# Substitutions in a minibinder against an archaeal SCP2 domain-containing protein

The target was an SCP2 domain-containing protein from Archaea.

Target sequence: MTEAKTPKEVFEKVLPNRFKPEKAEGIDVTVQINITGPNGGEWVVTIKDQKLEAREGTDPSPKLELKIAEADFVDLMNGEMSGEKAFITGKLKFKGDVGLALKLKEMGFL

Starting minibinder: SPQEDDARVLRESPSEAEARRAARRFVRKYLLPEQEADPDGDPQEEEQQVEYLVLLWREWKAAQ

In silico complex, binder last:
């Protein structure tokens, strides 16, 4: 059983396998994910044509921005903490289209 | 914890109107504790967080 230990491993291994393309019909969005900490970074996730791609970088006008510390991001993606708990405890912050945050959960992101 | 207890009160709200009121109290108490009146402040940030909690409440109710 493989768990991600860093945000980069999450984007490379965990997120592509969690993504549920059947839940992303009609979705064409860009999500900015900013992760604080020494192994963090700025990541852009695009979802279009029921496909997910992730890259390091920034987008000038993302539909949704997420901010989270690297340890919390890894815990969230490894299933140690739910997205709901992360938000309610203030560890996950987002700005923008809040309805998209729920759709991200359905697609397997959160 | 008091924060988890207050989250449970929101989750158990019997209507959307009550959920929205509970969500606003929760946001003001725990998620924006240092928010001050600020002419350049973003009041939409409070409303976004309230709206997200109401959407979560709807999801919780639909799962019953």
């Amino acid at each position: 059983m493989t768990e991600a230990k860093t945000p980069k491993e999450v984007f490379e291994k965990v997120l592509p396998n969690r993504f549920k393309p059947e839940k992303a019909e009609g979705i064409d969005v860009t999500v900015q994910i900013n992760i604080t900490g020494p192994n963090g970074g700025e990541w852009v996730v695009t979802i279009k044509d029921q496909k997910l791609e992730a890259r390091e970088g920034t987008d000038p006008s993302p539909k949704l921005e997420l901010k989270i510390a690297e340890a919390d991001f890894v815990d969230l993606m490894n299933g140690e903490m739910s997205g709901e708990k992360a938000f309610i405890t203030g560890k996950l912050k987002f700005k923008g289209d809040v309805g998209l945050a729920l759709k991200l959960k359905e697609m397997g992101f959160l | 914890s008091p924060q988890e207890d207050d989250a449970r009160v929101l989750r158990e709200s019997p209507s959307e109107a009550e959920a929205r009121r509970a969500a606003r109290r929760f946001v003001r108490k725990y998620l924006l504790p240092e928010q001050e009146a600020d002419p350049d402040g973003d009041p939409q940030e409070e409303e976004q967080q309230v709206e997200y909690l109401v959407l979560l409440w709807r999801e919780w109710k639909a799962a019953q």

All structures and changes in binding were predicted computationally, and none was measured in the laboratory.

## Round 1

In E4→P + F26→W, the glutamate had no stable target contact, while the phenylalanine lay against target I88. Predicted affinity was essentially unaltered, and the parent sequence was retained. P4 met target T89 and W26 hydrogen-bonded to the I88 backbone, but binder Q3 lost its own bond there, perhaps cancelling the gain.

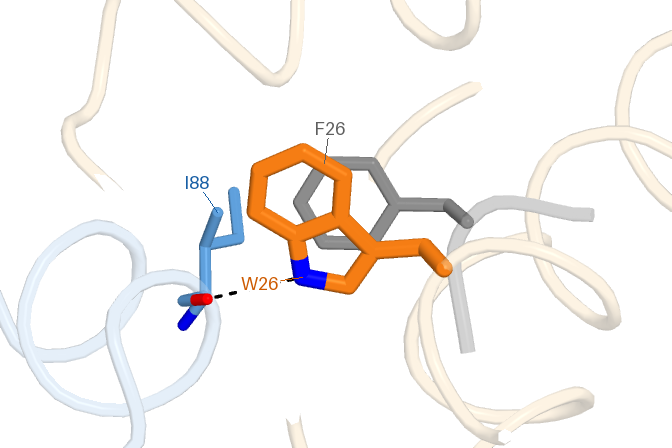
F26→W beside target I88, with the old side chain gray, the new one orange and target residues blue. Throughout, dashed lines are the polar contacts of just the one model drawn; the text goes by what most predictions agree on, which may be fewer bonds.

## Round 2

Q48→K + L53→G replaced a glutamine grazing target K95, G96 and V98 and a leucine resting on target F87. Predicted binding went down, and the pair was discarded. No reliable pose emerged, so repulsion from K95 and a glycine-weakened helix remained conjectures.

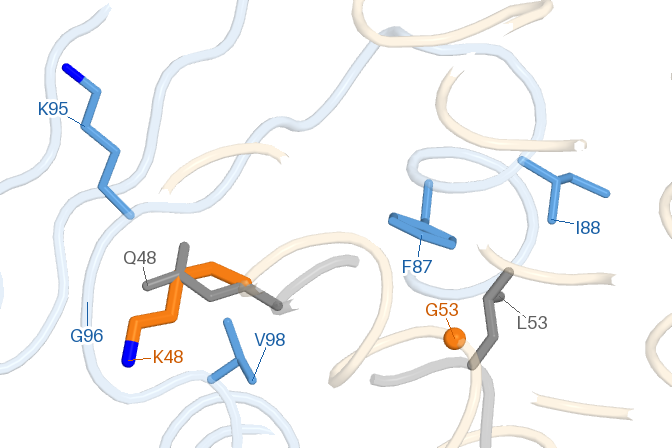
Q48→K + L53→G with target F87, I88, K95, G96 and V98.

## Round 3

Y52→I shortened a residue touching target F87, F94, V98, A101 and L102. Introduced into the parent sequence, it roughly preserved predicted binding and was not adopted. Isoleucine still reached F87, F94 and V98, suggesting that this hydrophobic patch did not require an aromatic partner.

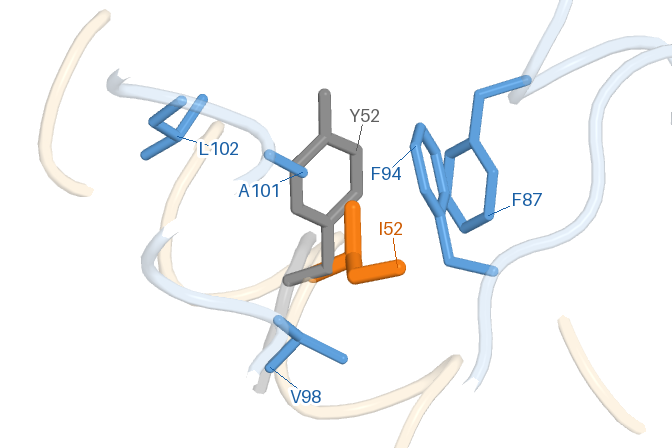
Y52→I among target F87, F94, V98, A101 and L102.

## Round 4

E45→A + Q49→M changed a glutamate without lasting target contact and a glutamine against target F87. What the pair did was boost predicted binding, and it entered the parent sequence. The contacts were unchanged. Methionine may have suited the aromatic ring, but its contribution could not be separated from alanine's.

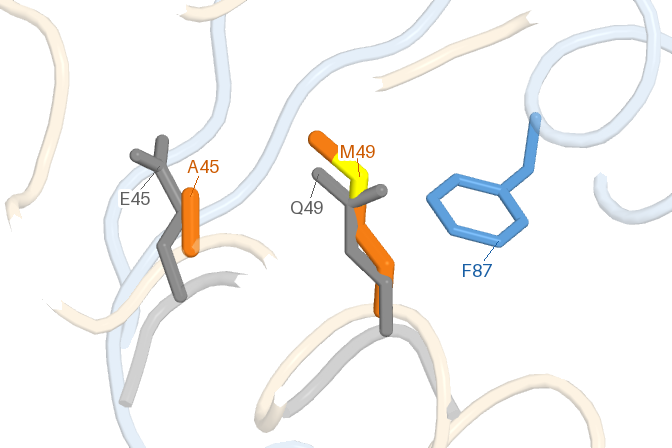
E45→A + Q49→M with target F87.

## Round 5

Before Q3→R + A7→L, the glutamine hydrogen-bonded to the backbone of target I88, a residue the alanine only brushed. The effect on predicted binding was positive, and both substitutions were kept. R3 maintained the bond while L7 settled against I88, plausibly burying more hydrophobic surface, although neither was tested alone.

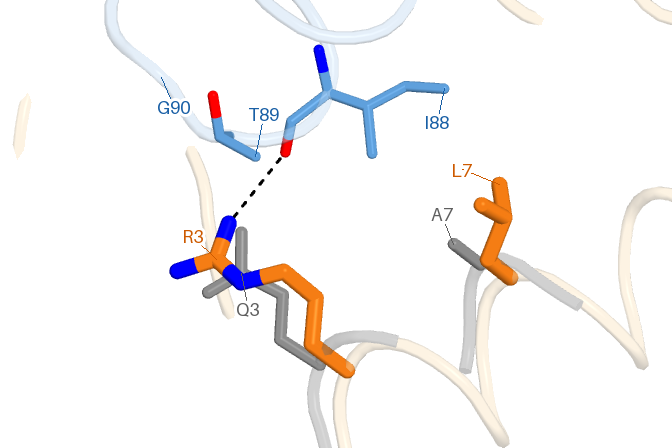
Q3→R + A7→L beside target I88, T89 and G90.

## Round 6

M49→N + E51→Q was evaluated at positions touching target F87 and V98, respectively. This binder was predicted to bind more strongly than the parent sequence and replaced it. Both contacts persisted, leaving the gain unexplained, but position 49 evidently did not have to be hydrophobic.

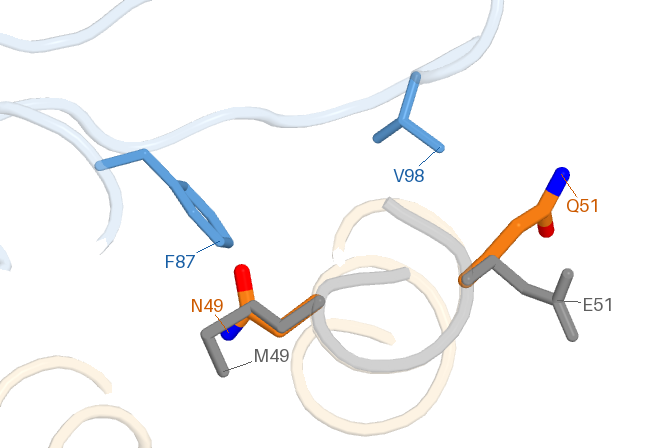
M49→N + E51→Q with target F87 and V98.

## Round 7

Of the residues replaced in V9→A + L10→V + Q44→E + Y52→M, only the tyrosine consistently touched the target, at its hydrophobic patch. Predicted affinity improved, and all four were carried forward.

M52 kept the tyrosine's partners except A101. Binder D42 formed a salt bridge with target K95, while binder A45 and Q48 met K95 and F94, respectively. Salt bridges from binder R11 to target E84 and from binder E59 to target K105 disappeared. Closer engagement of the target strand bearing F94 and K95 may have outweighed those losses, though no single substitution could be credited.

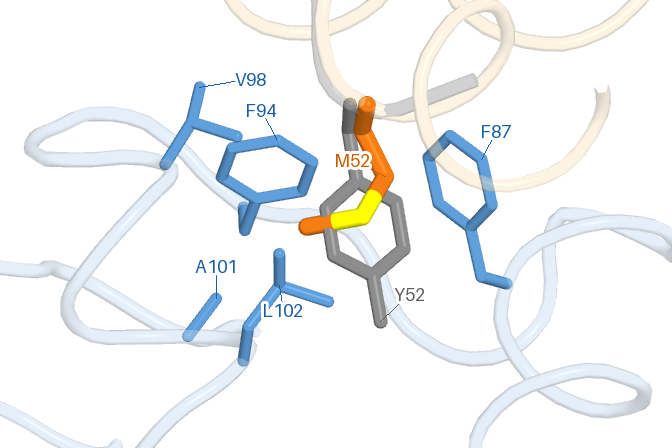
Y52→M among target F87, F94, V98, A101 and L102.

## Round 8

Q48→S shortened a side chain that touched target F94, G96 and V98 and hydrogen-bonded to the G96 backbone. Predicted binding went up, and serine joined the parent sequence. It kept the bond and lay against target K95, while binder L32, E44 and L55 gained contacts with target K93, K95 and V98, respectively. A small polar residue probably let the helix sit closer to the strand.

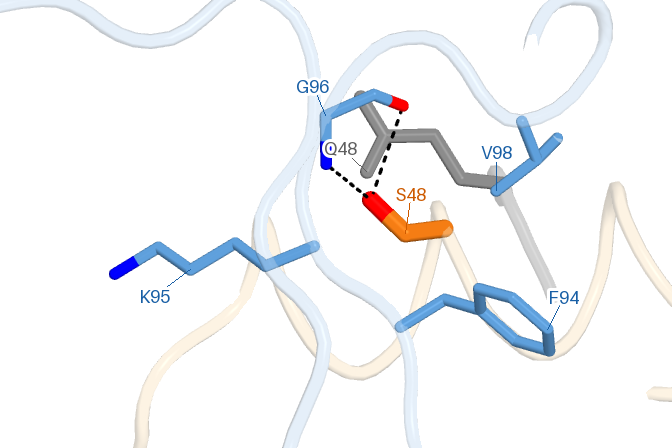
Q48→S beside target F94, K95, G96 and V98.

## Round 9

R3→Y + E44→S + M52→I + L53→M replaced an arginine bonded to the backbone of target I88 and T89, along with residues touching target K95, the hydrophobic patch and F87, respectively. Built into the parent sequence, the set greatly loosened predicted binding and was rejected.

Y3 kept only the I88 bond, S44 scarcely reached K95, and binder L7 and L56 left I88. I52 and M53 retained their positions' partners. Poorer coverage of I88 and T89 was a plausible cause, but the substitutions were not separated.

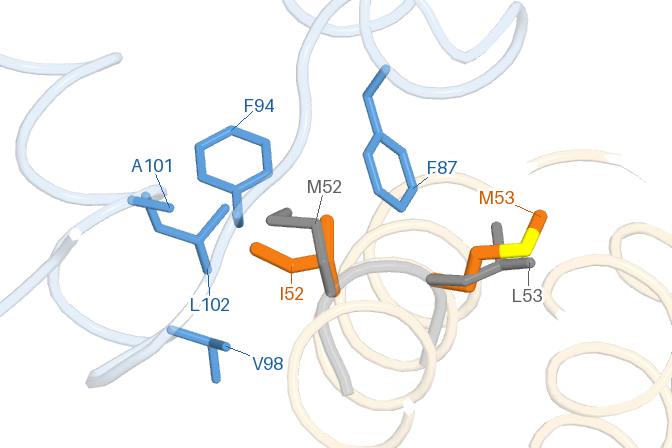
M52→I + L53→M with target F87, F94, V98, A101 and L102.

## Round 10

R3→A + L7→R + F26→I + E44→D altered three residues around target I88, which F26 by then only grazed, and the glutamate against target K95. The predicted effect was strongly negative, and the parent sequence stood. R7 touched I88 and bonded to its backbone, but A3 and I26 had no stable contacts, and the shorter D44 hardly reached K95. The new bond apparently could not offset these losses.

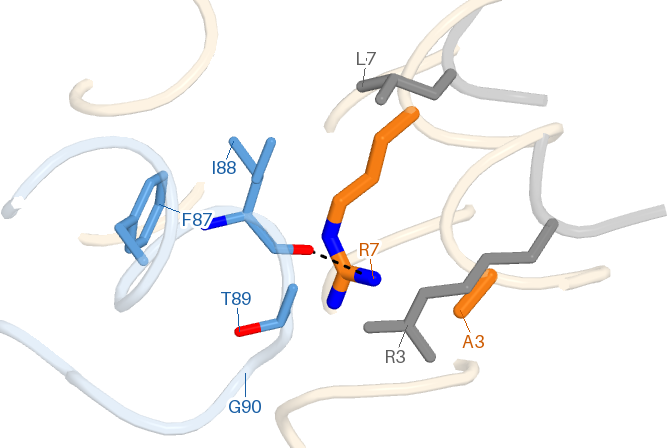
R3→A + L7→R near target F87, I88, T89 and G90.

## Round 11

E59→L removed a negative charge lying near the similarly charged target E84. What it did, in essence, was leave predicted binding as it was, so it was not retained. Leucine reached target L102, but neither this contact nor relief of the repulsion seemed to matter much.

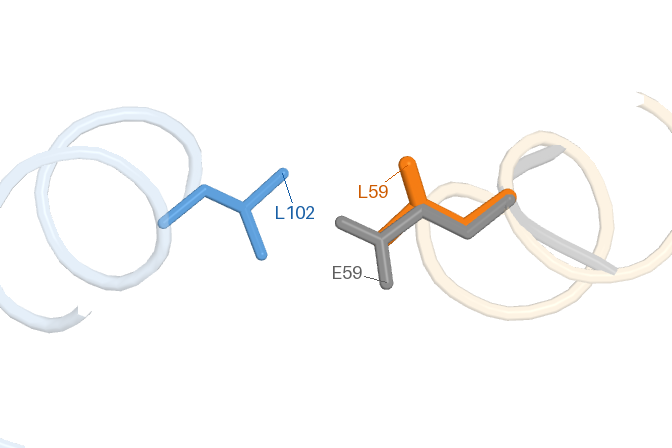
E59→L beside target L102.

## Round 12

L31→H + M52→I was evaluated at two residues touching target F87, with the methionine also meeting F94 and V98. This binder was predicted to bind far more weakly than the parent sequence and was dropped.

H31 added a bond to the F87 backbone and contact with target G90, and I52 kept the same partners, but binder L32 and L56 lost target K93 and I88. Burying a polar histidine may have been costly. Alternatively, branched isoleucine, tolerated in round 3, may have fitted this later interface less well than flexible methionine.

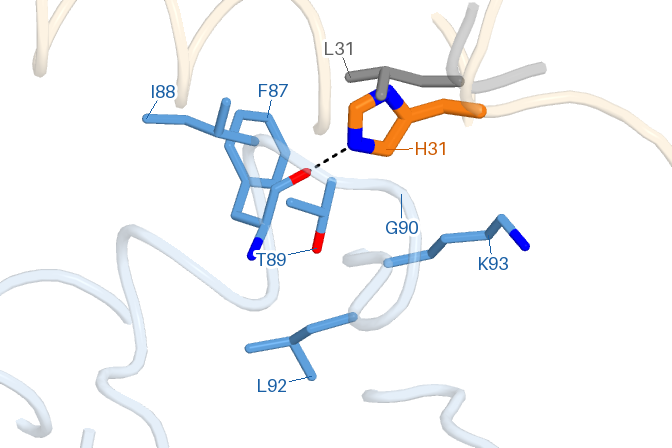
L31→H with target F87, I88, T89, G90, L92 and K93.

## Round 13

R3→Y + S48→W replaced two residues bonded to the target backbone, arginine at I88 and T89 and serine at G96. Predicted affinity was severely compromised, and neither was kept. Y3 bonded only to I88. W48 touched target K95 and G96 without a hydrogen bond, and binder N49 lost its bond to the target F94 backbone. New salt bridges elsewhere apparently did not compensate for the lost backbone bonds.

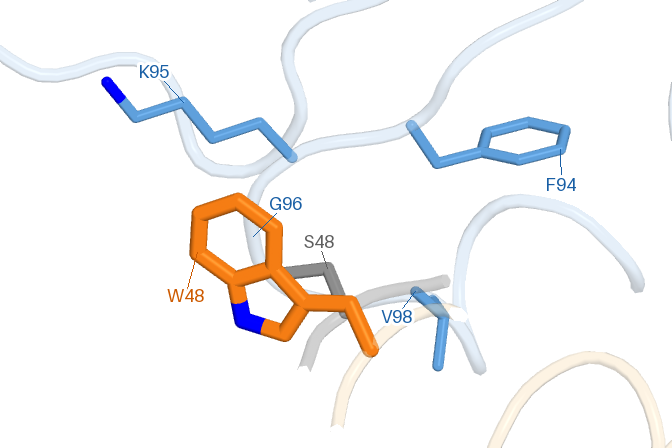
S48→W beside target F94, K95, G96 and V98.

## Round 14

S48→D placed a charge where serine met target K95 and G96. Predicted binding fell, and serine stayed. Aspartate preserved the G96 bond and touched both residues, so the contacts offered no clear explanation. Stripping water from the carboxylate may have cost more than the nearby lysine repaid.

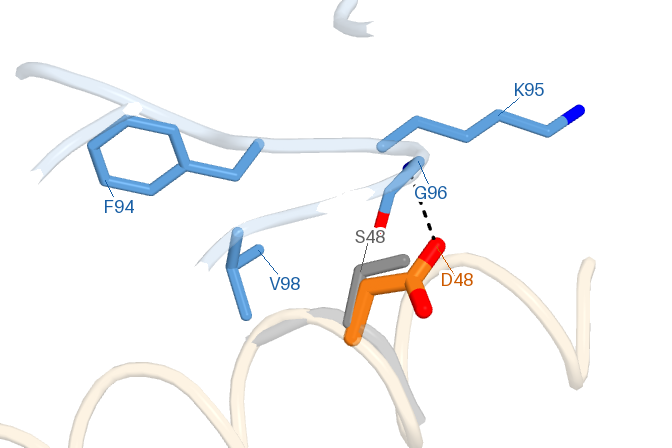
S48→D beside target F94, K95, G96 and V98.

## Round 15

E34→L changed a residue with no persistent target contact. Engineered into the parent sequence, it loosened predicted binding and was set aside. Leucine merely skimmed target T89, G90 and K93, while binder L32 lost K93 and binder N49 lost both its packing and its hydrogen bond with target F94. The harm therefore seemed indirect.

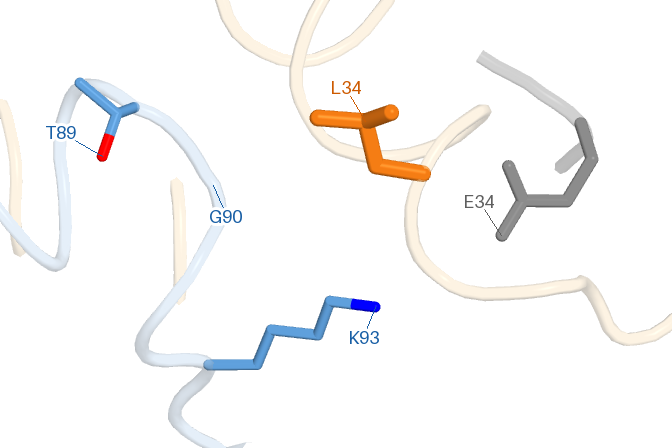
E34→L near target T89, G90 and K93, with the old binder superimposed on the new pose.

## Round 16

W60→F shrank an aromatic residue resting on target E84 and I88. What it did was reduce predicted binding, so tryptophan remained. Phenylalanine made no stable contact, and binder L56 also lost E84 and I88, although binder R11 regained its salt bridge to E84. The larger ring probably helped seat this end of the helix.

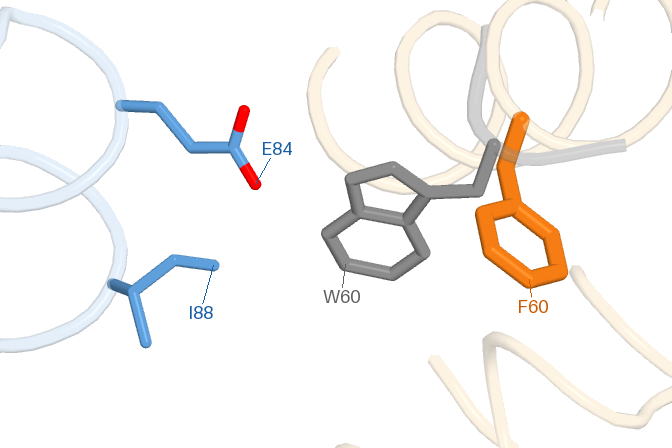
W60→F beside target E84 and I88.

## The resulting design

The best design arose in round 8 and was predicted to bind far better than the starting one, with a confidently modelled interface. It carried Q3→R + A7→L + V9→A + L10→V + Q44→E + E45→A + Q48→S + Q49→N + E51→Q + Y52→M.

Final sequence: SPREDDLRAVRESPSEAEARRAARRFVRKYLLPEQEADPDGDPEAEESNVQMLVLLWREWKAAQ

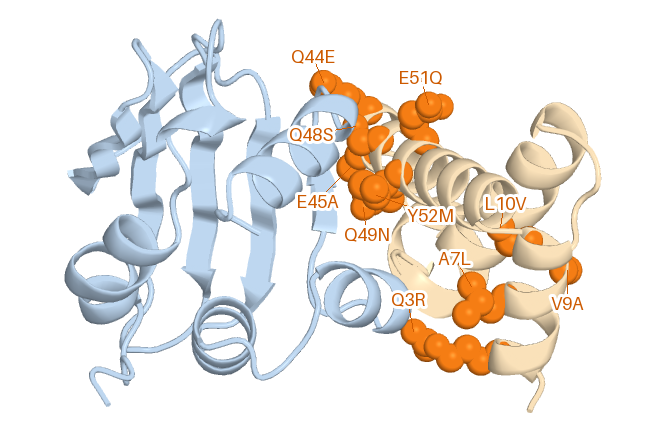
The final complex, with the target pale blue, the binder pale orange and side chains differing from the start shown as orange spheres.

The predictions favored hydrophobic coverage of target F87, F94, V98 and L102, supplied by binder L31, M52, L53 and L55, and of target I88, supplied by L7, L56 and the large ring of W60. Around this core they favored side chains able to hydrogen-bond to the target backbone: arginine at binder position 3, asparagine at 49 and, on the most direct evidence, small neutral serine at 48. Acidic D42 and E44 on the binder complemented target K95.

The predictions argued against aspartate at 48, leucine at 34 and a smaller ring at 60. Bulky residues at 48, histidine at 31, replacement of R3, L7 or L53, shorter residues at 44 and isoleucine in place of M52 were also disfavored, though only in combinations.